# Reading the interface of a minibinder

Our starting design is a helical, 66-residue minibinder set against the gamma subunit of bacterial NADH-dependent phenylglyoxylate dehydrogenase.

Target: MSQYEVTFAGFGGQGVMVAGQLLSYSGIAEDKNVLWIPSYGPEMRGGTAYCTVVISDKRIGSPIINNPQAVCIFNPPSYEKFIPRVKAGGVAIVNSSLITLETDRTDITEIRIPANELAIASGNAKAVNIAMLGAFIGASGVVAYETVKKVLEGKLGKKKNVLEINMRVLEQSCKLAAESVRKGKRL

Starting binder: EEIDWEELSRKILEKLPELYDKAEEKIENGESVEEAIKEVFKDVDEEIYKIYLEPGRFIAIKEYFQ

Binder helix 1 lies along the target strand carrying L35 and W36 and the target helix carrying Q21 and Y25. Helix 3 meets target W36 and P38, and helix 4 reaches target M17 and Y40. All structures and binding effects here are predicted, not measured. Each variant is made from, and compared with, the best design so far: the incumbent.

## L13N/R57S

Binder L13 nestles among target S24, Y25, I28 and W36, while binder R57 rests on target Y40. Suppose we swap in L13N/R57S. Is that an upgrade?

Result: No, a large predicted downgrade. No reliable pose emerges. Polar asparagine probably suits that greasy patch poorly, though R57S may contribute.

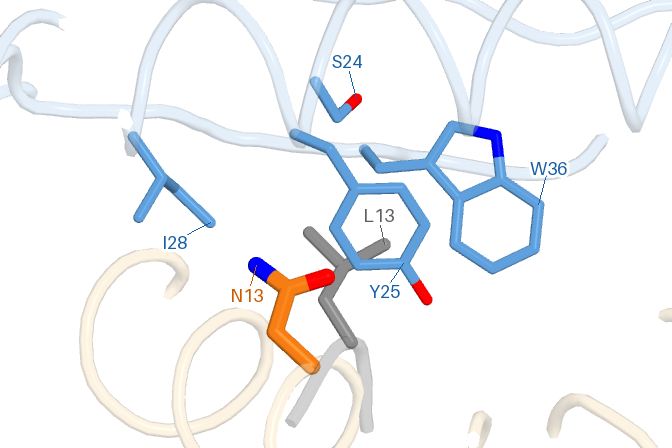
L13N laid onto the earlier pose, with the old side chain gray, the new one orange, and target S24, Y25, I28 and W36 blue. Here and below, any dashes link polar atoms that lie close in one sampled model; only those that persist from model to model count as bonds in the text.

## S9T/I51F

In helix 1, S9 touches target L35 and hydrogen-bonds to the target's W36 backbone. In helix 3, I51 grazes target Y40. How would affinity compare with S9T/I51F?

Result: Higher predicted affinity, so both replacements stay. T9 keeps the hydrogen bond and adds packing against target V34 and W36, while F51 finds no steady partner. Threonine's extra methyl is a plausible cause, but it is not isolated.

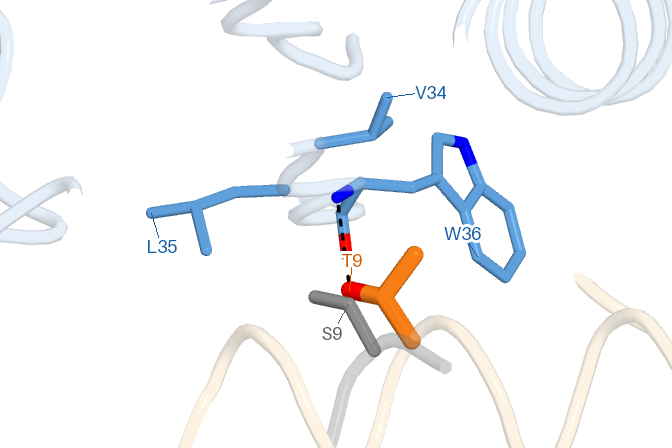
S9T beside target V34, L35 and W36.

## E6V

In helix 1, E6 touches target N33, L35, R59 and I60, hydrogen-bonding to the I60 backbone. Briefly: E6V and binding?

Result: Little predicted effect, and the incumbent stays. Valine retains only target N33, suggesting that glutamate's other contacts bring little net benefit.

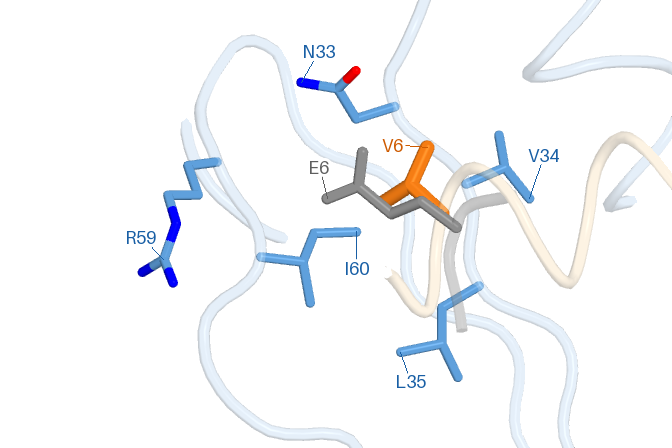
E6V with target N33, L35, R59 and I60.

## E6R/F51N/E63D

Binder E6 holds the contacts just described, F51 has no steady partner, and E63 in helix 4 now skims target G12 and G13. Does E6R/F51N/E63D outperform the incumbent?

Result: No, it is predicted to underperform badly. Its placement is uncertain. Arginine near target R59 could be repelled, but the three effects cannot be separated.

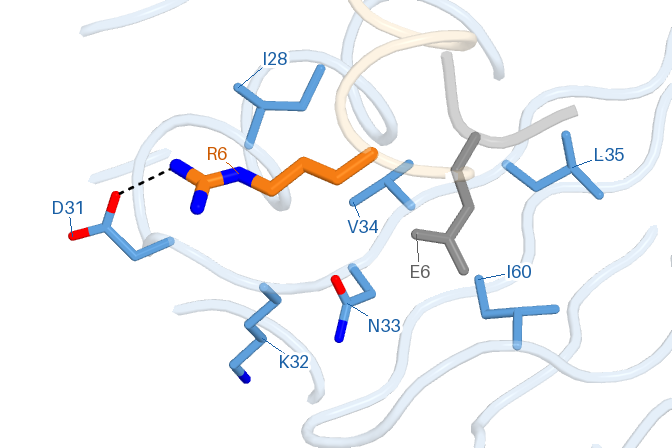
E6R with target K32, N33, L35 and I60.

## R10S/P17F/F51L

In helix 1, R10 touches target I28 and hydrogen-bonds to the target's K32 backbone, while P17 brushes target Y25. Binder F51 still lacks a partner. Would R10S/P17F/F51L be an upgrade?

Result: No, a steep predicted downgrade. There is no dependable pose to explain it. Serine may be too short to replace arginine, or removing proline may reshape the helix.

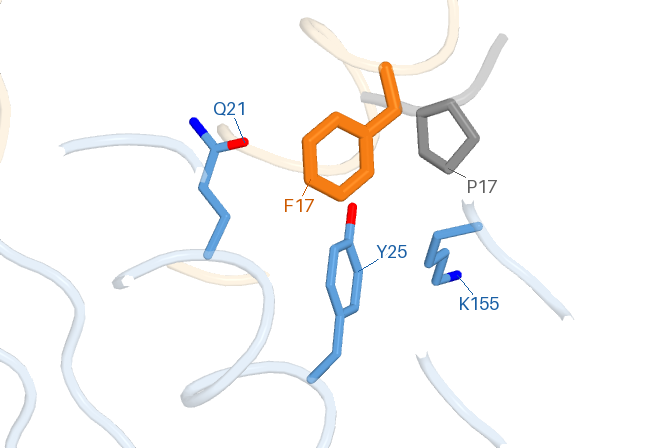
P17F laid onto the earlier pose, near target Q21, Y25 and K155.

## Y52F/G56S

In helix 3, Y52 lies against target W36 and P38. In helix 4, G56 scarcely reaches target S39 and Y40. Imagine Y52F/G56S: how does affinity compare?

Result: Computed affinity is higher, making this the incumbent. F52 keeps target W36. S56 hydrogen-bonds to target S39, packs against target Y40 and forms a backbone-to-backbone hydrogen bond with it. This attachment to the strand likely helps, although Y52F may share the credit.

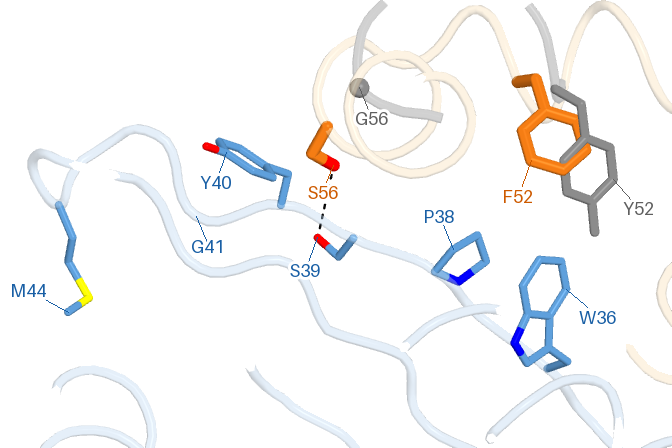
G56S and Y52F with target W36, P38, S39 and Y40.

## D4N/R57F/A60I

Binder loop residue D4 now has no steady contact. In helix 4, R57 touches target P38, and A60 fits against target M17, P38 and S39. What does D4N/R57F/A60I do to binding?

Result: It impairs predicted binding. N4 and F57 hold no lasting contacts, and I60 loses target S39. Binder E63 gains hydrogen bonds to the target backbone, but helix 1 loses contacts. Perhaps the bulkier isoleucine shifts the whole binder.

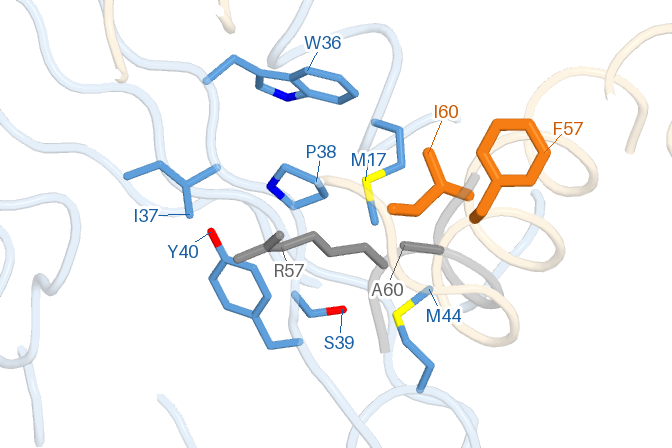
A60I and R57F with target M17, P38, S39 and Y40.

## E6V/L53K/I59K

Binder E6 still touches target N33, L35, R59 and I60. L53 in helix 3 has no steady contact, and I59 in helix 4 leans on target Y40. Does E6V/L53K/I59K outperform the incumbent?

Result: Yes, it is predicted to, and all three carry forward. V6 touches target N33 and I60, K59 keeps target Y40, and K53 has no partner. Binder R10 and S56 lose some contacts, so the interface does not explain the gain. Since E6V alone was neutral earlier, the lysines may be responsible.

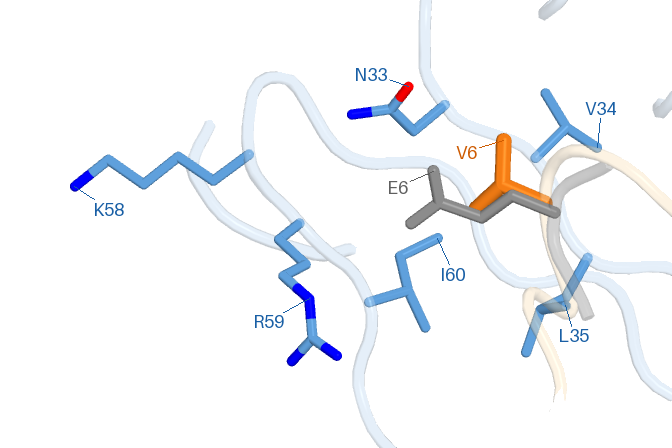
E6V near target N33, L35, R59 and I60.

## R10F/F52L

Binder R10 now only grazes target I28, while F52 presses on target W36. Suppose we introduce R10F/F52L. Is that an upgrade?

Result: No, a large predicted downgrade, with no trustworthy pose. Target W36 may need an aromatic neighbor, though the new ring at position 10 could also interfere.

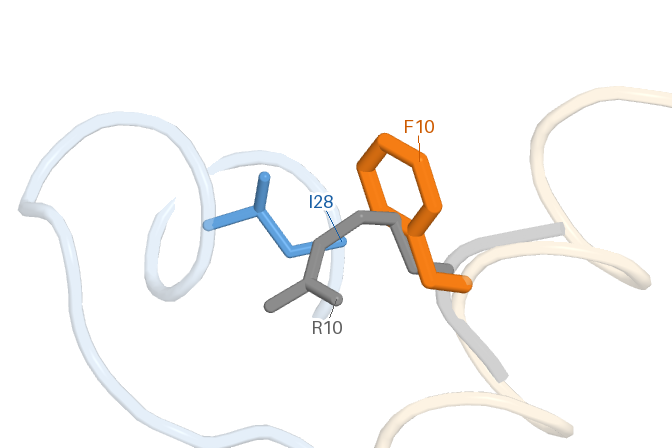
R10F beside target I28.

## W5Y/T9W

In helix 1, W5 covers target L35, I37 and P63, and T9 grips the target strand from V34 to W36. How would affinity compare with W5Y/T9W?

Result: Far lower predicted affinity. The pose is unresolved. Tryptophan at position 9 probably crowds the strand, and tyrosine at position 5 offers less packing surface.

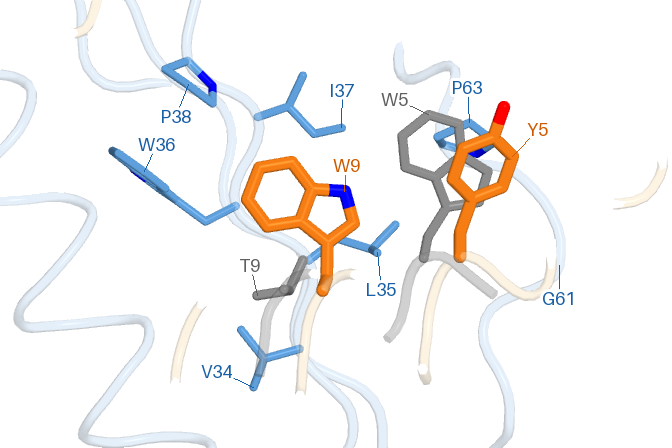
T9W and W5Y with target V34, L35, W36, I37 and P63.

## P17V/R57P

Binder P17 lightly touches target Y25 and K155, and R57 now just brushes target I37 and P38. Briefly: P17V/R57P and binding?

Result: Predicted binding suffers greatly, and no convincing pose remains. Proline lacks a backbone NH and may distort helix 4 right beside S56. P17V could matter too.

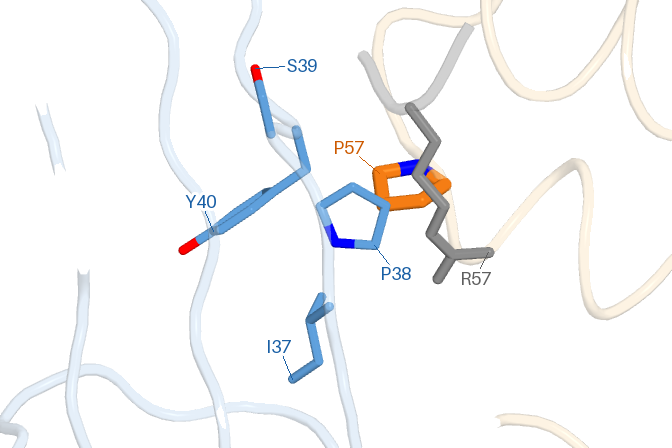
R57P with target I37, P38, S39 and Y40.

## T9V/P17A

Binder T9 hydrogen-bonds to the target's W36 backbone, while P17 skims target Y25 and K155. Does T9V/P17A outperform the incumbent?

Result: No, it falls far behind in the prediction, without a settled pose. Valine has threonine's shape but no hydroxyl, which points to a lost hydrogen bond. However, every variant replacing P17 has also fared badly.

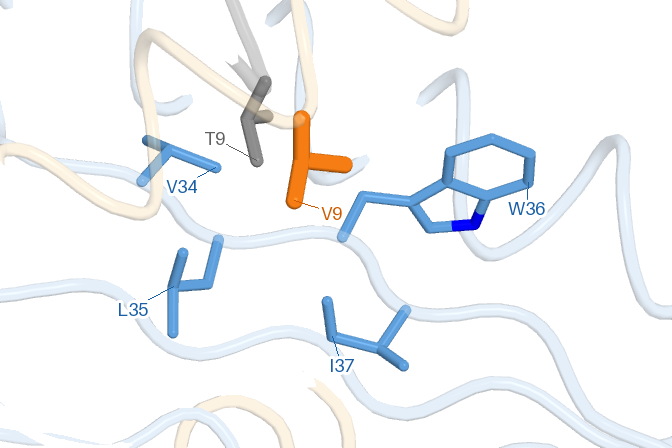
T9V laid onto the earlier pose, beside target V34, L35, W36 and I37.

## T9S/F52Y

Binder T9 packs along target V34, L35 and W36, and F52 also meets target W36. Would restoring the starting residues with T9S/F52Y be an upgrade?

Result: No, a large predicted downgrade. S9 keeps the hydrogen bond but packs only against target L35, and Y52 trades target W36 for P38. Binder L13 picks up target W36, apparently without compensating. The lost packing seems to matter even with the hydrogen bond intact.

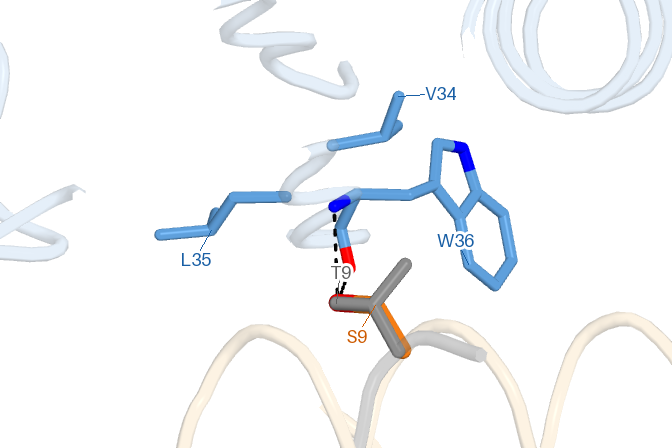
T9S beside target V34, L35 and W36.

## E63T

In helix 4, E63 now rests on target Y40. Imagine changing only this residue, with E63T. How does affinity compare?

Result: Higher predicted affinity, and this becomes the incumbent. T63 touches target G12 and Y40. Binder R57 gains target P38, while V6 loses target I60. A short, uncharged side chain may sit more comfortably beside the target's glycine-rich loop.

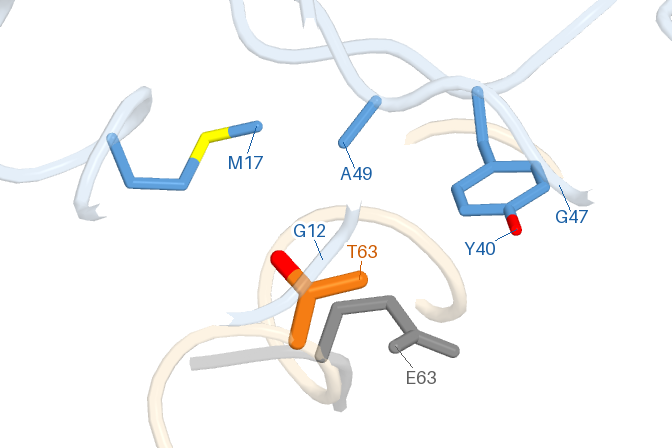
E63T with target G12, M17, Y40 and A49.

## E31K/K62I/T63E

Neither E31, in a binder loop, nor K62, in helix 4, steadily contacts the target. Binder T63 meets target G12 and Y40. What does E31K/K62I/T63E do to binding?

Result: It impairs predicted binding. K31 and I62 find no partners, E63 keeps threonine's neighbors, and target W36 exchanges binder F52 for binder L16. The decline fits a preference for threonine at position 63, though the other replacements may contribute.

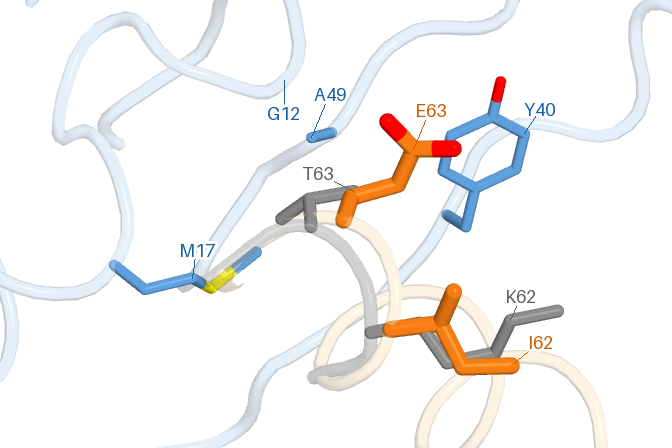
T63E and K62I with target G12, M17, Y40 and A49.

## F51V/Y64Q

Binder F51 has by now settled onto target I37 and P38, and Y64 in helix 4 touches target V18. Does F51V/Y64Q outperform the incumbent?

Result: No, it is predicted to underperform by a wide margin. Q64 touches target M17 and V18 and hydrogen-bonds to target Q21, but V51 loses contact, and binder Y20 and R57 lose packing. The new hydrogen bond seemingly cannot repay the loss of two aromatic rings.

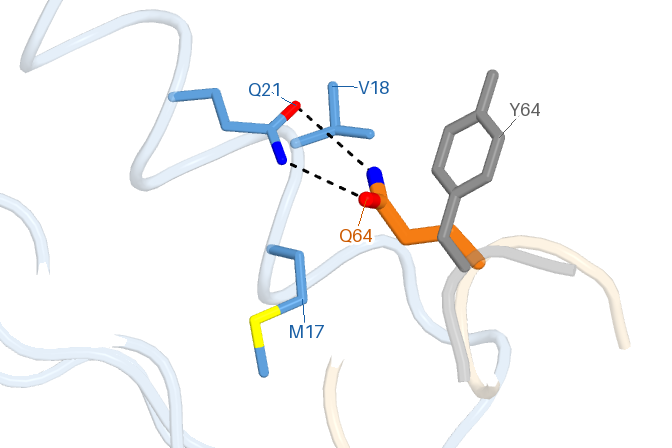
Y64Q with target M17, V18 and Q21.

## What the target wants

The best design carries E6V/S9T/I51F/Y52F/L53K/G56S/I59K/E63T. It is predicted to bind far better than the start, with a confidently modelled interface.

Final binder: EEIDWVELTRKILEKLPELYDKAEEKIENGESVEEAIKEVFKDVDEEIYKFFKEPSRFKAIKTYFQ

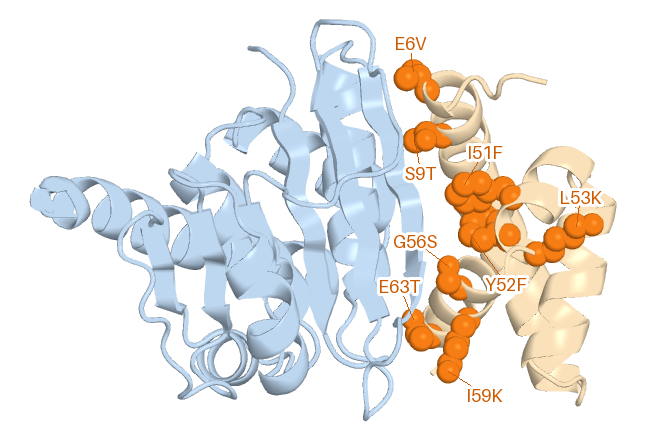
The final complex, with the target pale blue, the binder pale orange, and side chains that differ from the start as orange spheres.

The predictions favor holding the target strand from V34 to Y40 with two small hydroxyl-bearing residues: threonine at binder position 9, bonded to the target's W36 backbone, and serine at 56, bonded to target S39 and Y40.

Around these, they favor aromatic rings at binder positions 5, 51 and 52, covering target L35 through P38. Binder L13 and Y64 supply packing against the target's helical surface. Helix 4 does best with a small alanine at 60 and threonine rather than glutamate at 63, while position 6 tolerates valine.

They disfavor a polar residue at binder position 13, a bulky or hydroxyl-free one at 9, proline at 57, replacing P17, and stripping the interface of its aromatic rings. These cautions come from combined replacements, so each remains an inference.